The starting design is a nanobody set against a lipocalin family protein from Nitrospirota.

Target: MLKTLTMGVFCLMLGACSSVEPAGQLPTALSVDLSRYSGIWHEIARLPMWGQRNCVRSTAEYRLLDSGKVAVRNACTTSTGEEISIEGVATVVDPEHRAKLNVVFDQWAAKLVALLTSSEQGNYWILRVDPDYRLAIVGTPDRDYLWILARTPSIDEASYQDMVSFTQRLGFQTEHLIRAPVSAD

Starting nanobody: QVQLQESGGGLVQAGGSLRLSCAASGRFYSIDIMGWFRKAPGKEREFVAAINLDRGKTYYADSVKGRFAFSRDNAKNTVYLQMNSLKPEDTAVYYCVAIFVRPSNAFGIDLKVYWGQGTQVTVSS

Numbering runs sequentially along each chain, without an antibody scheme. The nanobody's framework and CDRs cover a greasy helical stretch of the target, from W108 to L116, while the CDR3 tip reaches strands bearing target N74, Y124 and W147.

All structures and binding outcomes here are computed, with no experiment behind them. Each mutant is built on, and compared with, the best design so far: the template.

## A106P and F107M

Verdict on A106P with F107M?

Prediction: neutral. At the CDR3 tip, proline keeps alanine's backbone hydrogen bond to target N74 and adds packing on target W147. Methionine, slimmer than phenylalanine, loses target S58, T59 and L149. Gain and loss may cancel.

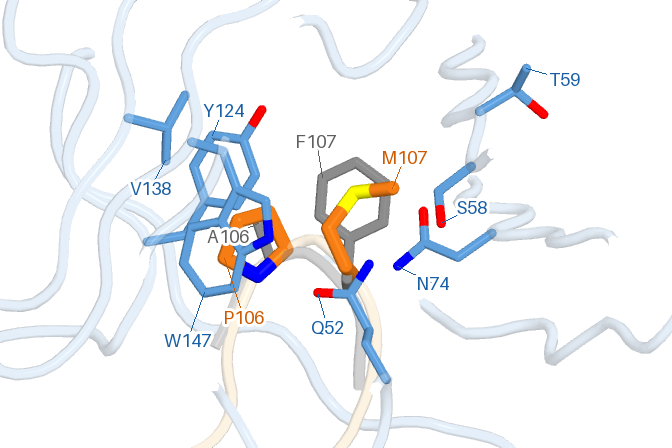
F107M and A106P near target Q52, N74, Y124 and W147, with old side chains gray, new ones orange and target residues blue. Dashes in these pictures mark polar contacts in a single prediction; the discussion ignores those that don't recur across predictions.

## S104L and N105T

S104L plus N105T: good idea or bad?

Prediction: neither; binding holds steady. In CDR3, leucine gives up serine's hydrogen bond to target N123 and rests on target M49. Threonine leaves M49 and bonds to the N123 backbone, so the neighbors roughly swap jobs.

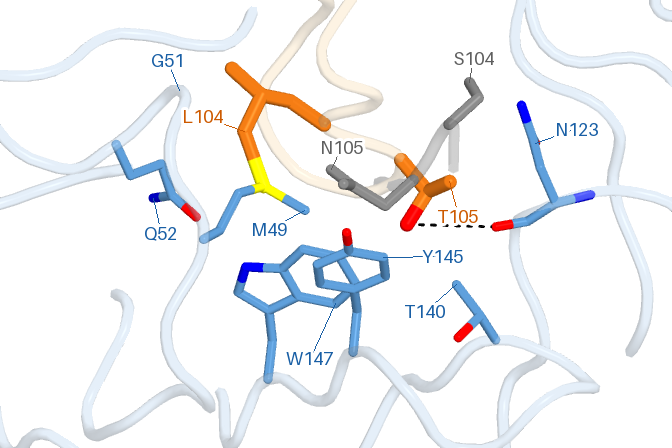
N105T and S104L with target M49, N123 and W147.

## S104R and L111A

Is S104R with L111A a downgrade?

Prediction: yes, a downgrade. The mutant has no reliable pose, so its contacts are unknown. Bulky arginine might crowd target N123, serine's former partner, while alanine may be too short to replace CDR3 leucine against target A109.

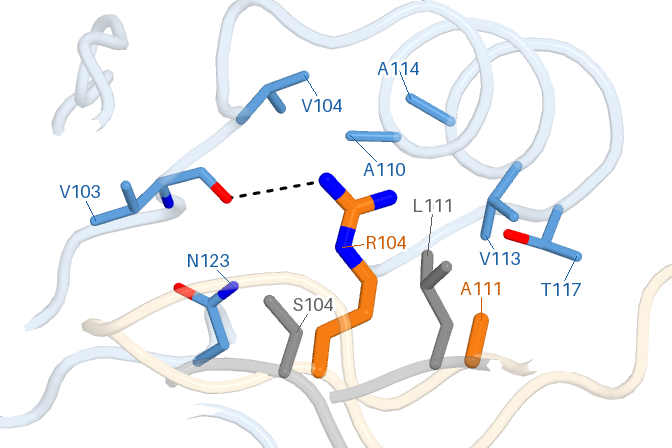
S104R and L111A with target A110, V113 and N123.

## T58Y and S104Q

Does T58Y with S104Q improve or worsen binding?

Prediction: neither. CDR2 position 58 only grazes target L116 with either side chain. Q104 still bonds to target N123, using its own backbone, and binder K112 picks up target W50.

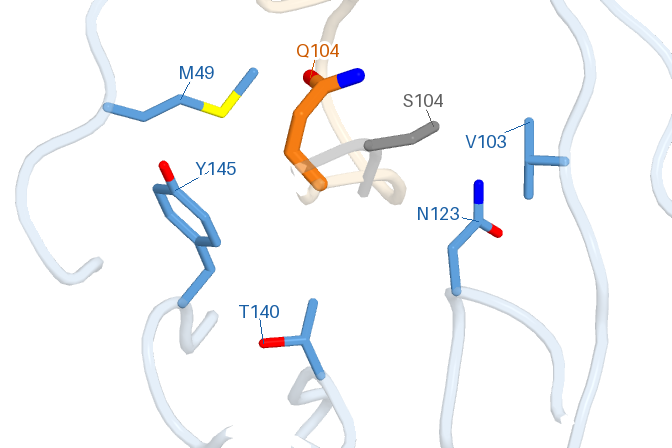
S104Q with target M49, N123 and Y145.

## N52D and L111N

What's the verdict on N52D and L111N?

Prediction: detrimental, with no dependable pose. CDR2 asparagine bonds to the target L116 backbone, and aspartate cannot donate a hydrogen bond as it can. L111N puts a polar group where leucine meets target A109. Either could be responsible.

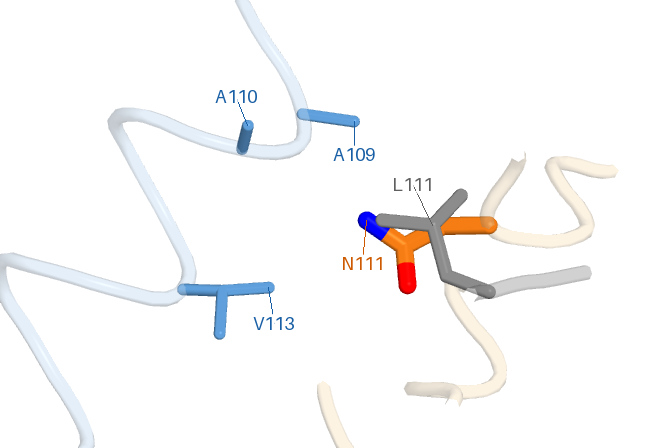
L111N with target A109, A110 and V113.

## N52S and A106P

Is N52S with A106P a good idea?

Prediction: neither good nor bad. Serine drops the bond to target L116, suggesting that bond is dispensable. Proline again adds target W147, and binder I109 gains target F105, while binder F107 slips off target N74.

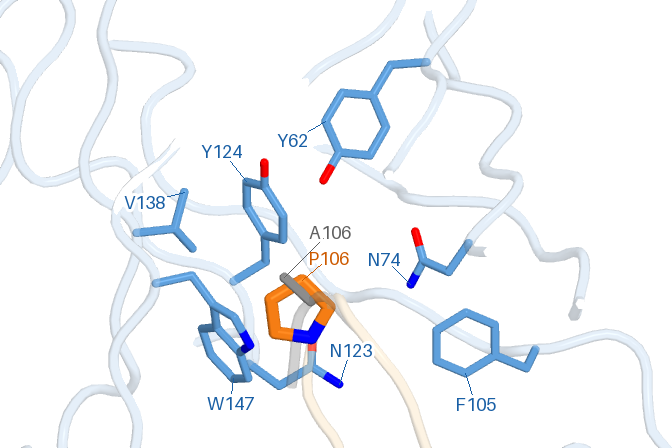
A106P with target N74, Y124 and W147.

## I99Y and L111I

Should I99Y with L111I count as a downgrade?

Prediction: yes, and the pose becomes uncertain. Tyrosine may be too large for the spot where CDR3 isoleucine meets target W108. Isoleucine at 111 stays hydrophobic but branches nearer the backbone, so if it shares the blame, shape probably matters there.

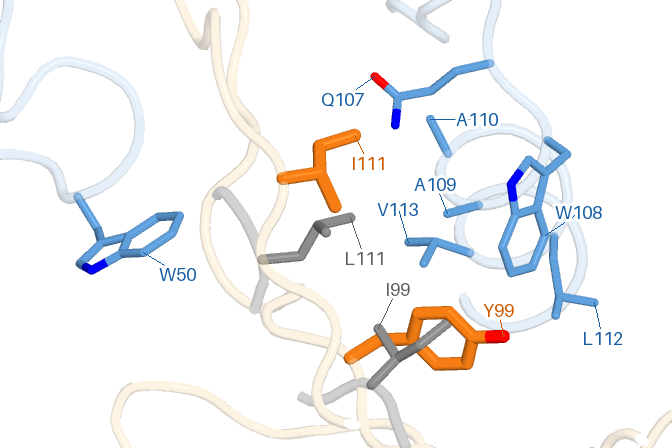
I99Y and L111I with target W108, A109 and A110.

## T58S and S104T

Do T58S and S104T help or hurt?

Prediction: they look neutral. Position 58 stays peripheral. T104 loses the hydrogen bond and merely brushes target N123 and Y145, while binder K112 gains target W50. Serine's bond appears optional.

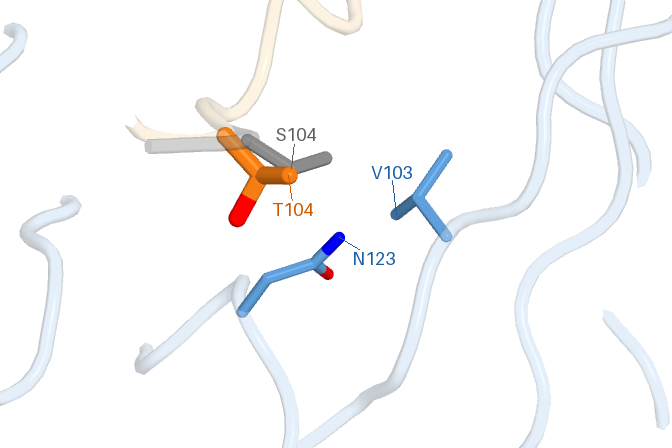
S104T with target V103 and N123.

## K57W and V97G

Verdict on K57W with V97G?

Prediction: detrimental; no pose can be trusted. CDR2 lysine bonds to the target L115 backbone and lies on target L116, a reach rigid tryptophan may not match. V97 hardly meets target W108, but glycine could loosen the base of CDR3.

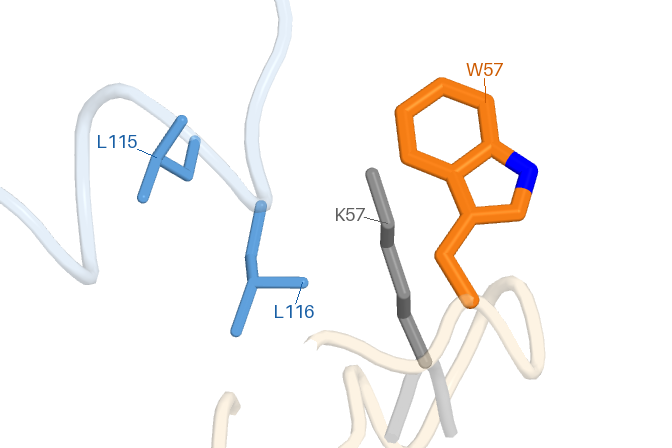
K57W with target L115 and L116.

## I33N and P103Q

I33N plus P103Q: good idea or bad?

Prediction: good idea; affinity rises sharply, and this becomes the template. CDR3 proline only rested on target Y145. Glutamine hydrogen-bonds to Y145 and to the backbone of target W50 and G51, and packs against target M49 and W50. Its amide can both donate and accept bonds, which suits a loop's exposed backbone.

In CDR1, N33 keeps target L116 but releases target V113. The pose shifts: binder R55 now engages target T117, while binder N52 loses its bond to L116. Q103 looks like the main contributor, though neither mutation is tested alone.

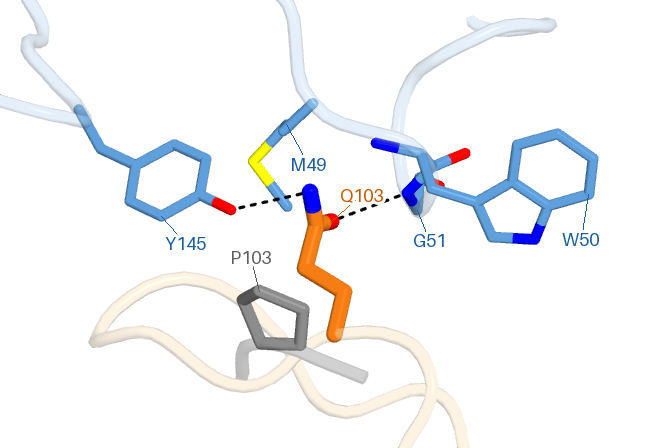
P103Q with target M49, W50, G51 and Y145, the old binder laid onto the new pose.

## R55S and F107M

Is R55S with F107M a step down?

Prediction: yes, a steep one. In CDR2, serine loses arginine's packing and backbone bond at target T117. M107 keeps target W147 but gives up target M49, Y124 and the N74 bond. F107M was tolerated earlier, which points toward R55S, although the template and partner mutation differ.

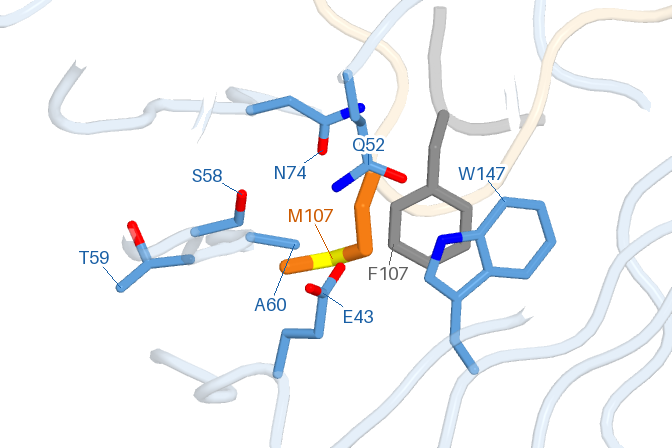
F107M with target A60, N74 and W147.

## F28M and A106L

Does F28M with A106L improve or worsen binding?

Prediction: it worsens it greatly. CDR1 position 28 has no lasting target contact either way. L106 trades target N123 and Y124 for N74 and W147, and binder R55, R102 and Q103 all lose packing. Leucine's bulk may displace the loop.

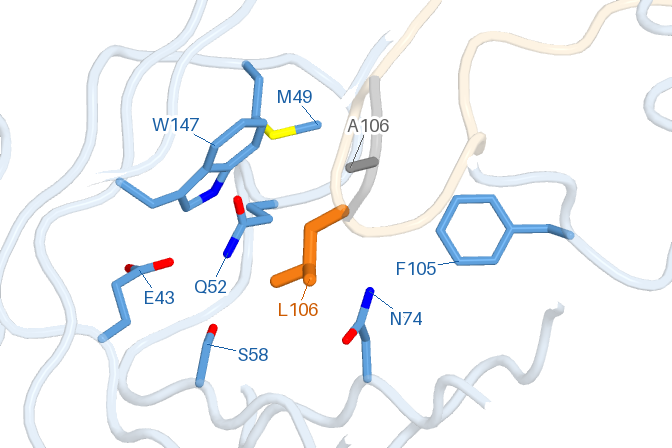
A106L with target N74, F105 and W147, the old binder laid onto the new pose.

## R102Y and A106P

And the verdict on R102Y with A106P?

Prediction: beneficial, making this the new template. In CDR3, tyrosine takes over arginine's place on target W50, putting ring against ring. Proline keeps target N123 and Y124 and adds target V103, T140 and W147, plausibly filling space while stiffening the loop. Earlier mutants carrying A106P were neutral, so the gain may need tyrosine or the shifted pose.

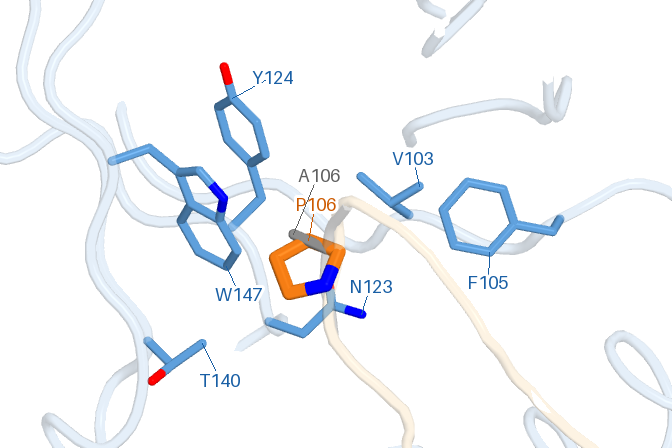
A106P with target V103, N123, Y124, T140 and W147.

## I51M and G108L

Is I51M with G108L a good move?

Prediction: a bad one; binding drops. CDR2 position 51 only skims target L116, before and after. Unlike glycine, L108 packs on target I86 and F105 and bonds to target N74, but binder R55 loses target T117 and Q103 loses target M49. The new contacts may pull the binder away from better ones.

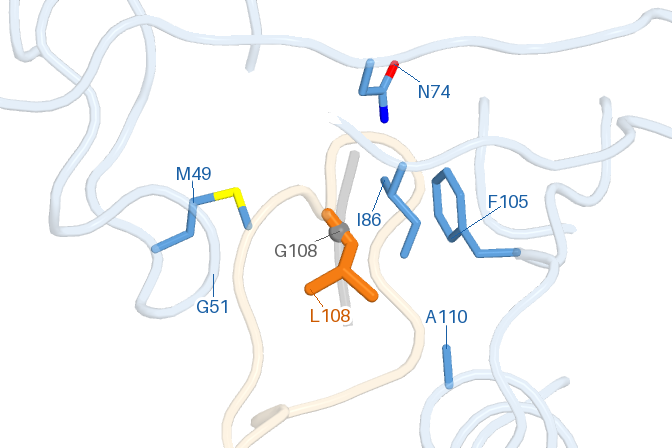
G108L with target N74, I86 and F105.

## R55S and Y102N

Would R55S with Y102N be a downgrade?

Prediction: yes, a large one. Serine again lets go of target T117, and small, polar asparagine scarcely reaches target W50, where tyrosine packed. Both R55S mutants fall hard, which implicates the lost arginine without isolating it.

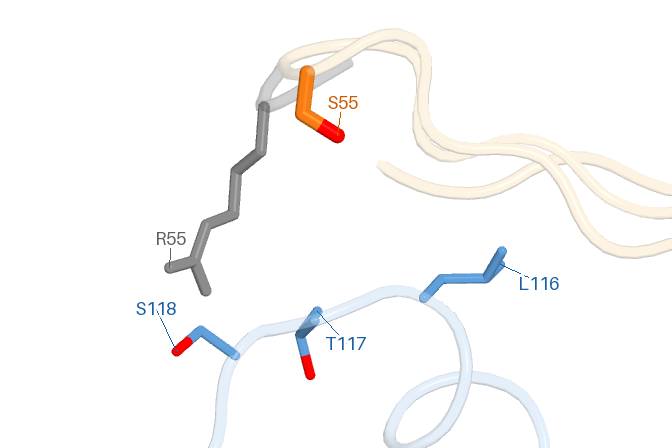
R55S with target L116, T117 and S118.

## D110S and L111A

Do D110S and L111A improve binding or worsen it?

Prediction: they worsen it. In CDR3, serine stays on target W50 but loses aspartate's bond to the target G51 backbone. Alanine no longer reaches target A109 and A110. Shortening these side chains seems to weaken the hold on both loop and helix.

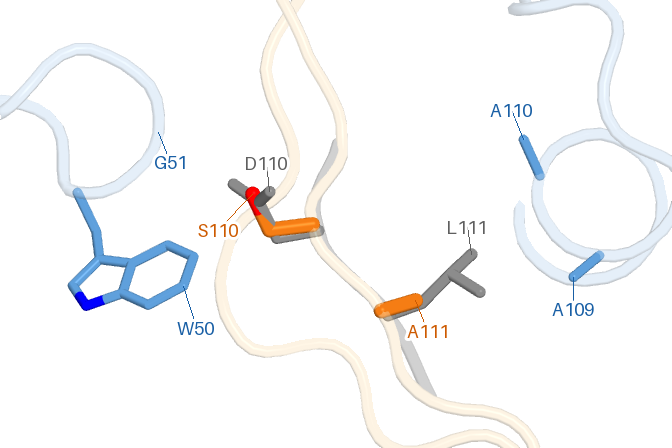
D110S and L111A with target W50, G51, A109 and A110.

## Y59D and Y102W

Verdict on Y59D with Y102W?

Prediction: neutral, so the template stays. CDR2 aspartate still touches target L115, and tryptophan covers target W50 as tyrosine does. Position 102 appears to accept either ring.

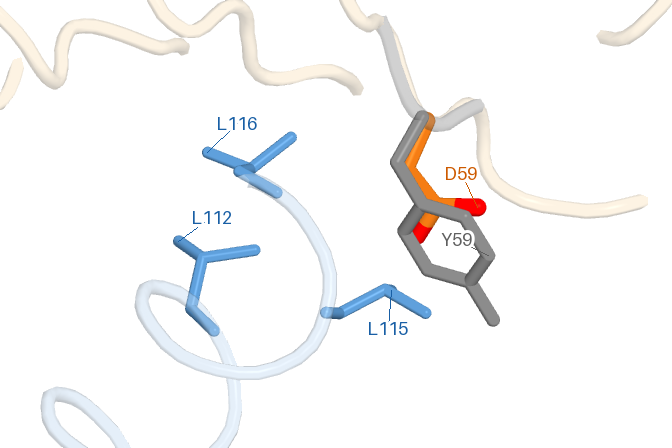
Y59D with target L112, L115 and L116.

## What this target wants

The best design carries I33N, R102Y, P103Q and A106P. It is predicted to bind far better than the start, with a confidently modelled interface.

Final sequence: QVQLQESGGGLVQAGGSLRLSCAASGRFYSIDNMGWFRKAPGKEREFVAAINLDRGKTYYADSVKGRFAFSRDNAKNTVYLQMNSLKPEDTAVYYCVAIFVYQSNPFGIDLKVYWGQGTQVTVSS

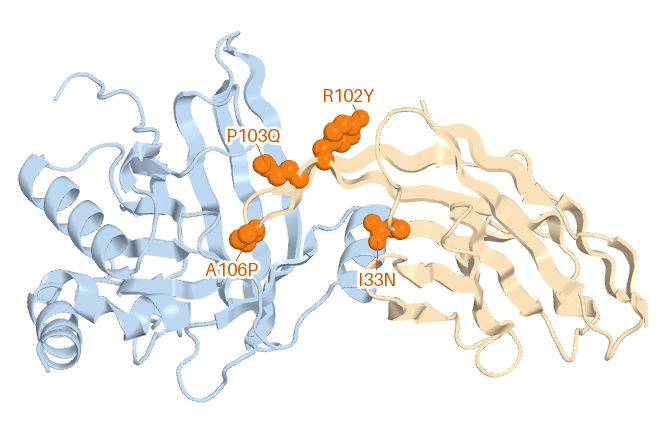
The whole final complex, target pale blue and binder pale orange, with side chains that differ from the start as orange spheres.

The predictions favor hydrophobic cover for the target's helical stretch: binder F37, I99 and W115 on target W108, F47 on target L112, and L111 on target A109 and A110. At its end, they favor long hydrogen-bond donors, binder K57 and R55, reaching the backbone of target L115 and T117.

At the target's W50 loop, they favor polar partners for the backbone, binder Q103 and D110, beside an aromatic ring at 102. Against target Y124 and W147, compact P106 and aromatic F107 fit well. Binder positions 58 and 59 look forgiving, and 104 accepts several moderately sized side chains.

The modelled setbacks argue against shortening R55 or D110, replacing L111, combining K57W with V97G, or putting bulky residues at 99, 106 or 108. Every mutation was tried in a pair, so these preferences for single positions remain inferences.